# Minibinder design against an ABM domain protein from Hyalangium

The target is an ABM domain-containing protein from Hyalangium, and the sequence used here may be a single domain of it.

Target sequence: MQDEIVYVVAKLQARAGKEEALWKLIEPLVEPTRKEKGCRSYMALRDRSSPTVLTLVEEWDTEADLNTHLALPHLQKVFAQFADLLASPPEIIRYRRLA

The site combines a helical face (N67, L70, Q76, F79, A80, F82, A83 and D84), a loop running from L86 to P90, and the strand after it, which carries I92 and R94. Target R15 lies in a neighboring loop.

The starting design is a 94-residue minibinder that meets this surface with its third and fourth helices.

Starting sequence: SAEELERLLRRLLREADKDEEEVKRLIDRIKSVVRDFGVSEEEARRADRALDALIEAIKRSFRGGEPNDPEFRVYFNIALSYLKALIRRARENQ

The two are predicted to dock like this:
Amino acid sequence: MQDEIVYVVAKLQARAGKEEALWKLIEPLVEPTRKEKGCRSYMALRDRSSPTVLTLVEEWDTEADLNTHLALPHLQKVFAQFADLLASPPEIIRYRRLA
Amino acid sequence: SAEELERLLRRLLREADKDEEEVKRLIDRIKSVVRDFGVSEEEARRADRALDALIEAIKRSFRGGEPNDPEFRVYFNIALSYLKALIRRARENQ
């Protein structure tokens, strides 16, 4: 049976000088998120060419599991801080794997 | 003005999960007010982009049948963050 695996790529471009503040906001989320129901992987990546860019690459068993994650109150508080930390609104895209 | 933007934000919060067309109309009005904001054009553009992303999330949410889904709330809170920052900056320049 084809499962509903959802891949997420979230590109967070920090304002100049806010790179470490952004990481401090995101870093505490990583290990707890990996323990959430349906989280298959959750990686925080720094762009090797552009250190202002933090990318989250995620894999979830189902869209419902991802939606439960996104509804967590502490995550909503993180989103509320983005205007002060990001150079532009985040790019968050859900993907289906083709290969 | 900042006062107008605050009134529109409060209406948007009240209507966010009730009526797709009213939410879209409110967002369009908010975008118009943001474009005329004279304090920081760069911050106004960032808010405008966040509102565009919220509109796309609304379209996906209603196509998916859940007007109050968590993805909508993500983009709503992000857009709200940018709108509040714009209001704060306007008040700091008085």
């Amino acid at each position: 049976m084809q499962d509903e695996i959802v891949y997420v790529v979230a590109k967070l471009q920090a304002r100049a000088g806010k790179e470490e503040a952004l990481w401090k906001l995101i870093e505490p989320l990583v290990e707890p998120t990996r323990k959430e129901k349906g989280c298959r992987s959750y990686m925080a990546l720094r762009d090797r060419s552009s250190p202002t860019v933090l990318t989250l690459v995620e894999e979830w068993d189902t869209e419902a599991d991802l939606n439960t994650h996104l509804a967590l109150p502490h995550l909503q508080k993180v989103f509320a801080q983005f205007a002060d930390l990001l150079a532009s609104p985040p790019e968050i895209i859900r993907y289906r794997r083709l290969a | 003005s900042a006062e107008e933007l605050e009134r529109l934000l409060r209406r948007l919060l009240r209507e966010a999960d009730k009526d797709e067309e009213e939410v879209k109309r409110l967002i369009d009005r908010i975008k118009s007010v943001v474009r005329d904001f004279g304090v920081s054009e760069e911050e106004a553009r960032r808010a405008d982009r966040a509102l565009d992303a919220l509109i796309e999330a609304i379209k996906r949410s209603f196509r998916g049948g859940e007007p109050n889904d968590p993805e909508f709330r993500v983009y709503f809170n992000i857009a709200l963050s940018y709108l509040k920052a714009l209001i704060r900056r306007a008040r700091e320049n008085q």

All structures and binding effects described here are computed predictions, not experimental findings. Each step is made on, and compared with, the reference, meaning the best design so far.

## Helices 3 and 4 across the site

Step 1 makes two changes in binder helix 4, E to L at position 71 and N to I at position 77, and the modelled interface improves. E71 only grazes target R94, whereas L71 packs against target I92 and R94. Likewise, I77 settles onto target Q76, F79 and A80, which N77 hardly reaches. Both changes turn a marginal polar side chain into nonpolar packing, a plausible source of the gain, though their shares cannot be separated. This design becomes the reference.

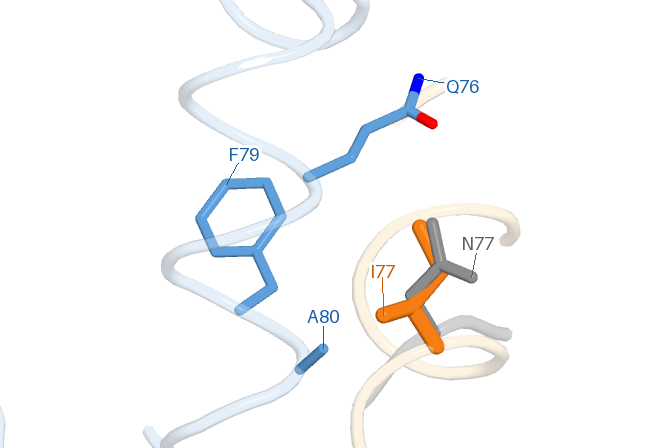
N to I at binder position 77 beside target Q76, F79 and A80, with the old side chain gray, the new one orange and target residues blue. Dashes in these pictures mark polar contacts in a single prediction; some don't hold up in repeat predictions, and the text doesn't count them.

Step 2 changes A to G at position 53, in helix 3, and predicted affinity is lower. The alanine methyl rests on target P89, while glycine makes no steady contact. Losing that packing may be the cost, along with glycine's poor helix propensity. A53 stays.

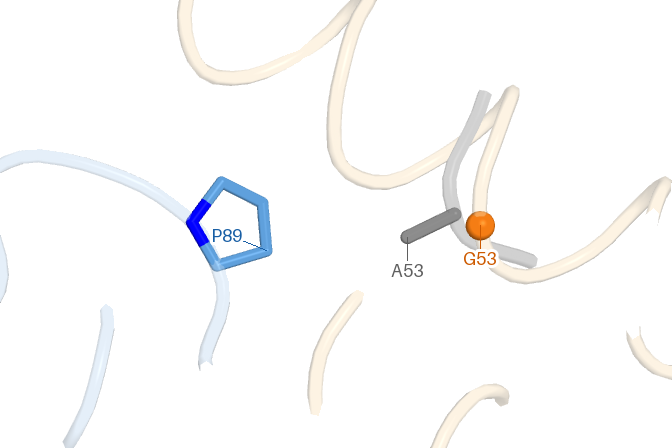
A to G at binder position 53, with target P89.

In step 3, Y to H at position 82 leaves the modelled interaction about as strong as before. Histidine still packs on target A83 but lacks the tyrosine's hydrogen bond to the backbone of target L86, which suggests that this bond is dispensable. The reference keeps Y82.

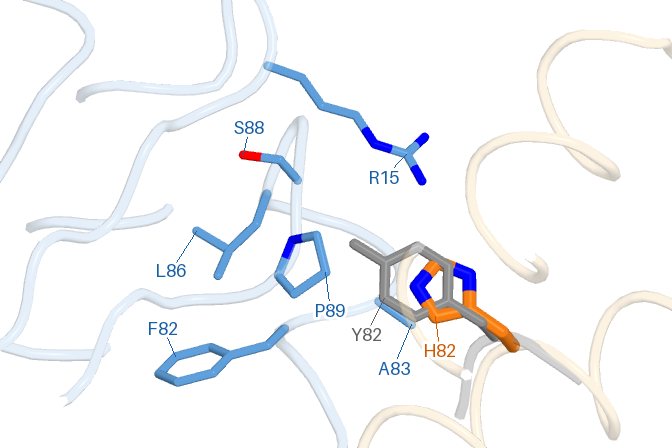
Y to H at binder position 82, with target R15, F82, A83, L86, S88 and P89.

Step 4, I to L at position 78, underperforms in silico. Both isomers pack on target F79, F82 and P90, so the contacts do not explain the difference. This hydrophobic patch may suit the particular shape of isoleucine, which is retained.

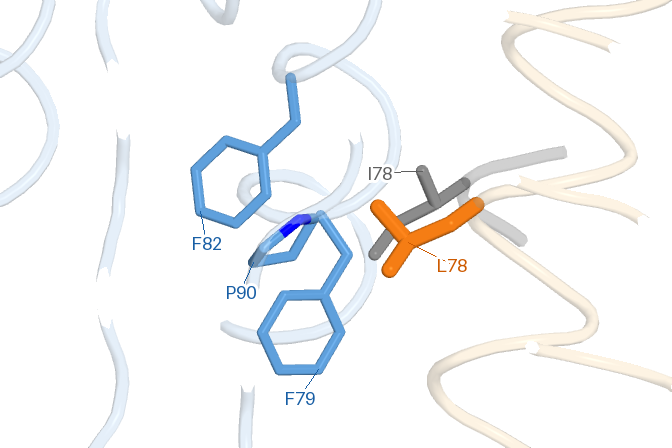
I to L at binder position 78, with target F79, F82 and P90.

L to Y at position 71, in step 5, is computed to be unfavorable. Tyrosine keeps the leucine's contacts with target I92 and R94 and also reaches target L66 and L70, but binder A53 comes away from target P89. The larger ring may disturb the seating of the binder enough to outweigh its wider reach. L71 remains.

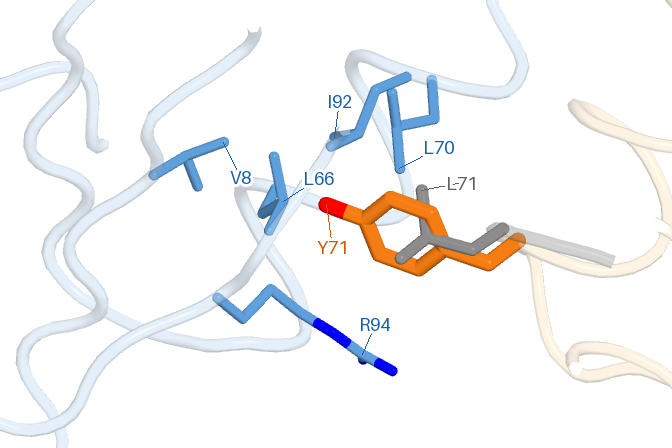
L to Y at binder position 71, with target V8, L66, L70, I92 and R94.

Step 6 changes S to L at position 81, and the modelled interface deteriorates sharply. The serine sits against target A80, and with leucine the binder can no longer be placed reliably. The likely reason is that the two helices approach too closely here for a larger side chain. The change is dropped.

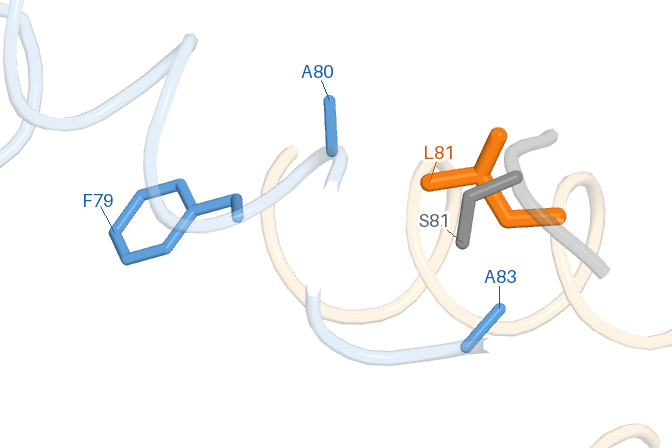
S to L at binder position 81, with target F79, A80 and A83.

With I to S at position 77, in step 7, the modelled interaction gets weaker. Serine forms a hydrogen bond to target Q76 but gives up the isoleucine's packing on target Q76, F79 and A80. Binder I78 also loses touch with target F79. An exposed hydrogen bond appears to be poor compensation for this nonpolar cover, and I77 stays.

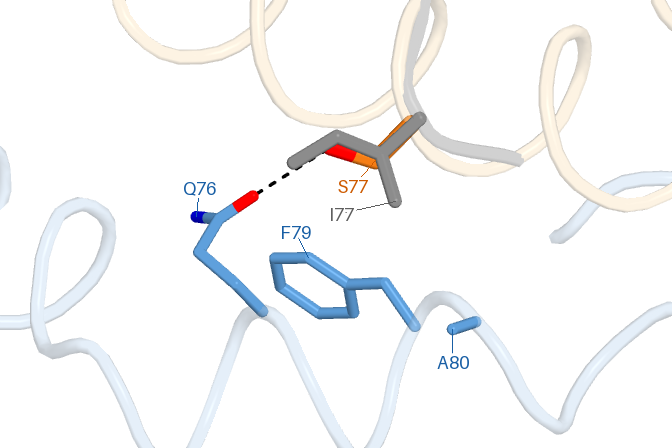
I to S at binder position 77, with target Q76, F79 and A80.

## The L86 to P90 loop and its flanking contacts

Step 8 pairs R to F at position 49 with P to S at position 70, and predicted affinity is lower. R49 packs on target P89 and hydrogen-bonds to the backbone of target A87, whereas F49 spreads over target F82, A83 and L86 through P89. S70 keeps the proline's contact with target N67 and adds a hydrogen bond to it. The binder shifts, however, and its E43 loses a salt bridge to target R15. The new contacts may come at the price of a poorer overall fit. Neither change can be singled out, and neither is kept.

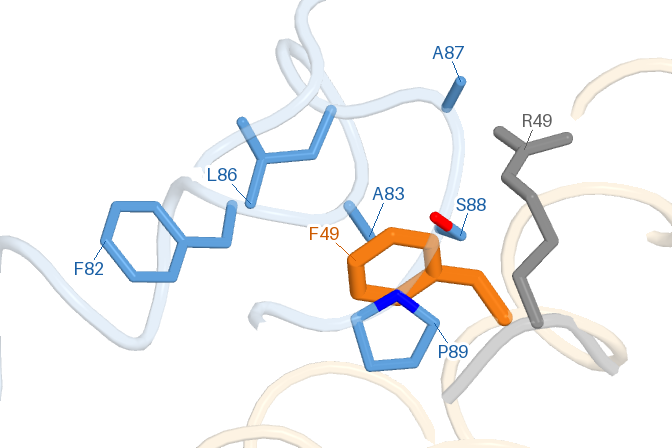
R to F at binder position 49, with the old binder laid onto the new pose and target F82, A83 and L86 through P89 drawn.

In step 9, R to F at position 46 is computed to be unfavorable. R46 lies against the like-charged target R15 and hydrogen-bonds to the backbone of target A87. Phenylalanine removes that charge pairing and packs on target A83, A87 and S88, but its ring has no hydrogen-bond donor. The salt bridge from binder E43 to target R15 also goes. The new packing seems not to cover the polar losses, so the reference is unchanged.

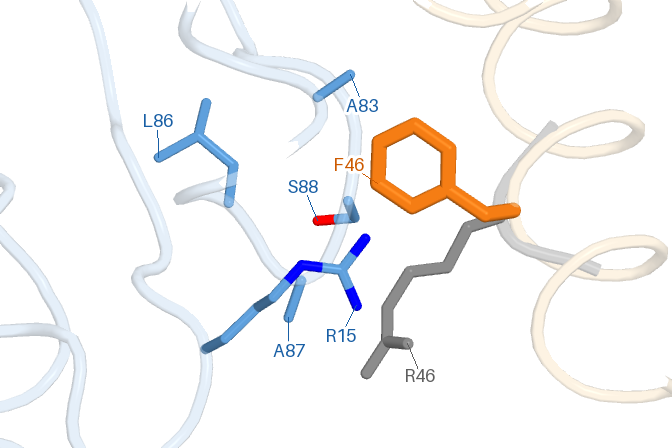
R to F at binder position 46, with target R15, A83, L86, A87 and S88.

Step 10 changes I to L at position 77 and underperforms in silico. Leucine still packs on target Q76 and F79 but misses A80. Taken with the serine result, this suggests that the position needs both nonpolar bulk and a shape that covers the whole patch. I77 is retained.

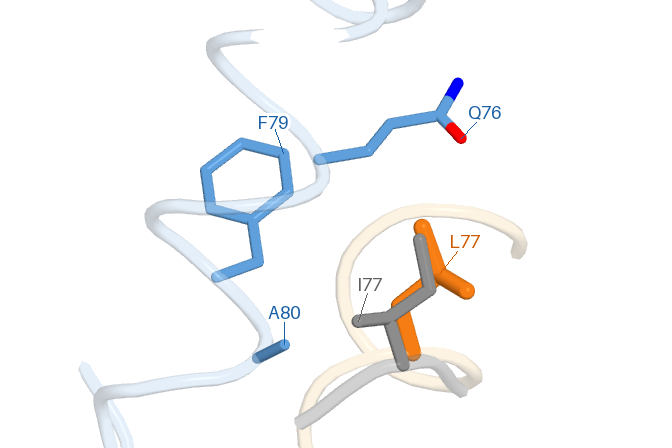
I to L at binder position 77, with target Q76, F79 and A80.

Step 11 combines L to T at position 71 with S to D at position 81, and predicted affinity is much lower. No dependable binding arrangement emerges, so there are no new contacts to compare. Threonine offers less nonpolar surface to target I92 and R94, while aspartate would put a charge close against target A80. Either or both could be responsible, and both are discarded.

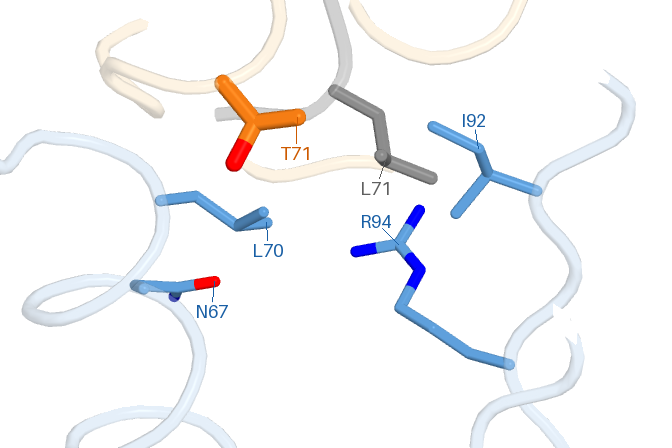
L to T at binder position 71, with the variant laid onto the earlier design's pose and target N67, L70, I92 and R94 drawn.

Step 12 changes A to R at position 85, in helix 4, and the modelled interaction gets stronger. The alanine has no steady partner, but arginine is long enough to pack on target A83 and form a salt bridge with target D84. These gains apparently outweigh its proximity to the positive target R15. This design becomes the reference.

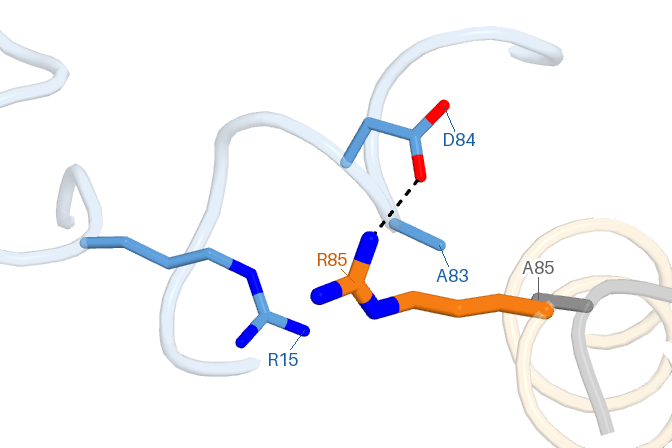
A to R at binder position 85, with target R15, A83 and D84.

Step 13, R to W at position 46, outperforms in silico. In place of the arginine's contacts with target R15 and A87, tryptophan packs across target A83, A87, S88 and P89 and hydrogen-bonds to the backbone of L86 and A87. The salt bridge from binder E43 is lost, just as with phenylalanine, so that loss is tolerable here. The indole's broader face and NH donor probably make the difference, although the two aromatics are tried on different references. W46 joins the reference.

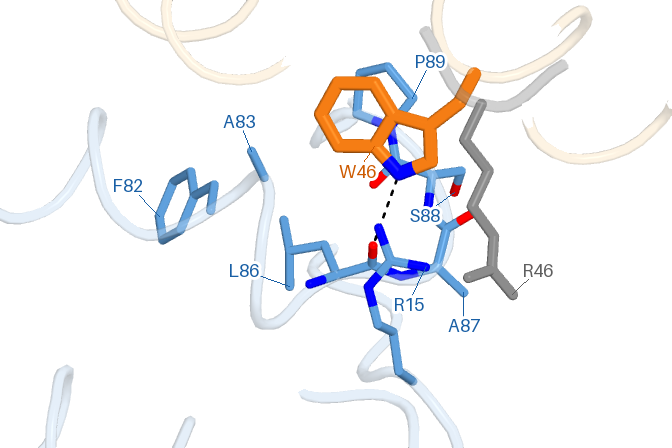
R to W at binder position 46, with target R15, F82, A83 and L86 through P89.

With I to F at position 78, in step 14, the modelled interface deteriorates markedly. The ring keeps target F82 and P90 but trades F79 for A83 and P89. Meanwhile, binder A50 loses its packing on target P89, and binder Y75 its packing on target I92. Together with the leucine result, this points to a snug fit that is sensitive to both shape and size. I78 stays.

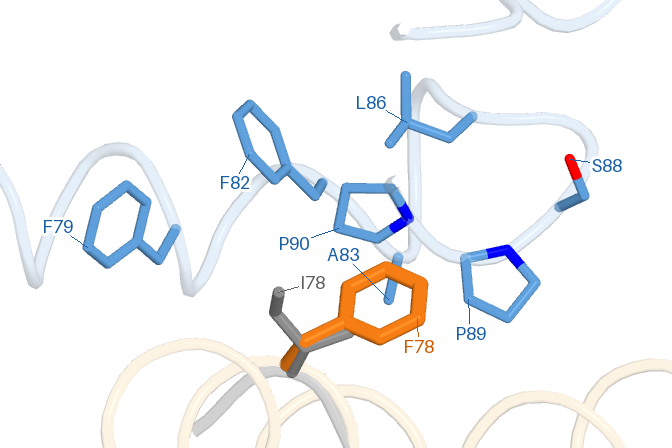
I to F at binder position 78, with target F79, F82, A83, L86, S88, P89 and P90.

## The rim and the surface away from the target

Step 15 makes A to L at position 16, in helix 1, and D to S at position 19, in the following loop, and predicted affinity is lower. Neither position has a steady target contact before or after, so the contacts offer no explanation. An effect on the binder's own fold is possible. Both changes are dropped.

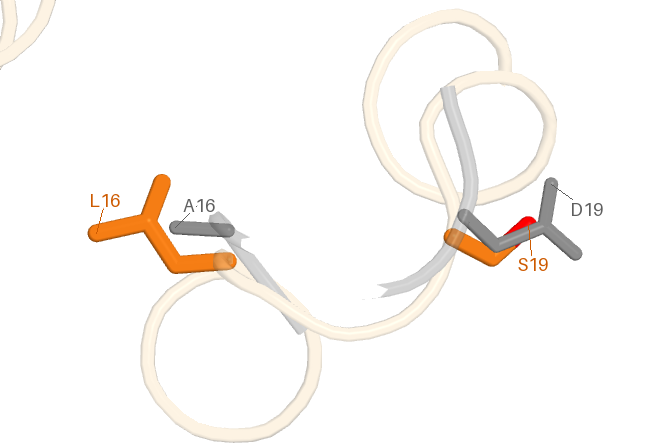
A to L at binder position 16 and D to S at position 19, with no target residue close enough to draw.

In step 16, R to I at position 73, in helix 4, is computed to be unfavorable. The arginine has no steady partner, and isoleucine only brushes target Q76, while binder Y75 loses its packing on target I92. A nonpolar side chain probably buries too little at this rim position to help. R73 remains.

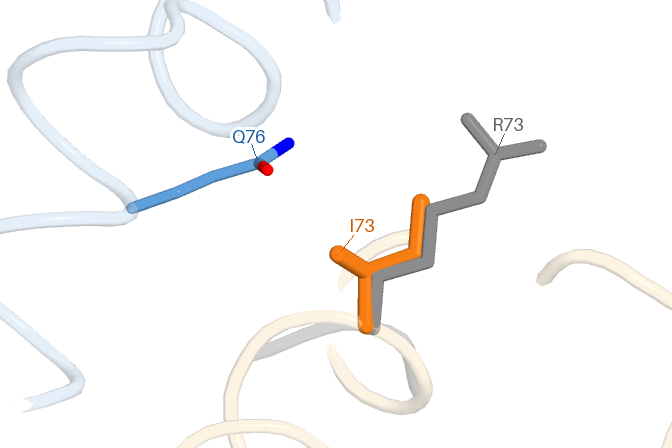
R to I at binder position 73, with target Q76.

Step 17 changes E to P at position 20, and predicted affinity is essentially unchanged. Neither residue makes steady contact with the target, and the position opens helix 2, where proline is generally tolerated. The reference keeps E20.

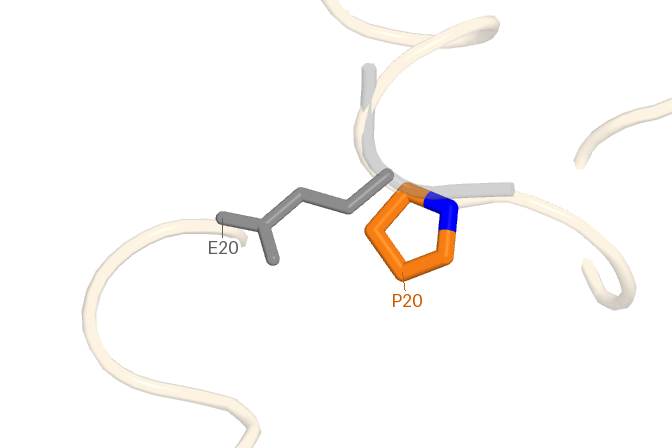
E to P at binder position 20, with no target residue close enough to draw.

## The resulting design

The best design is the reference from step 13, carrying W46, L71, I77 and R85. It far outperforms the starting design in silico, and its interface is predicted with confidence.

Final sequence: SAEELERLLRRLLREADKDEEEVKRLIDRIKSVVRDFGVSEEEARWADRALDALIEAIKRSFRGGEPNDPLFRVYFIIALSYLKRLIRRARENQ

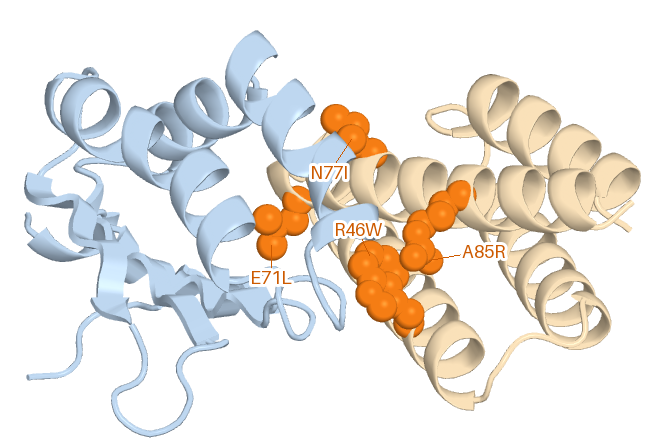
The whole final complex, with the target pale blue, the binder pale orange and the side chains that differ from the start as orange spheres.

## What the target wants from a binder

The predictions favor closely fitted nonpolar side chains along binder helix 4: isoleucine at 77 over target Q76, F79 and A80, isoleucine at 78 against target F79, F82 and P90, and leucine at 71 against target I92 and R94. Binder V74 and Y75, never varied, add packing and, for Y75, hydrogen bonds to the backbone of target P90 and I92. Serine is favored at 81 against target A80, and alanine over glycine at 53.

Around the target loop, the predictions favor tryptophan at binder position 46, which supplies both a broad face and backbone hydrogen bonding, and arginine at 85 to reach target D84. Binder position 82 accepts tyrosine or histidine.

They disfavor bulk at binder position 81, aromatic rings at 71 and 78, serine at 77, isoleucine at 73, and even leucine in place of isoleucine at 77 or 78. In these models, a side chain that touches more of the target is a poor trade when it unseats the packing around it.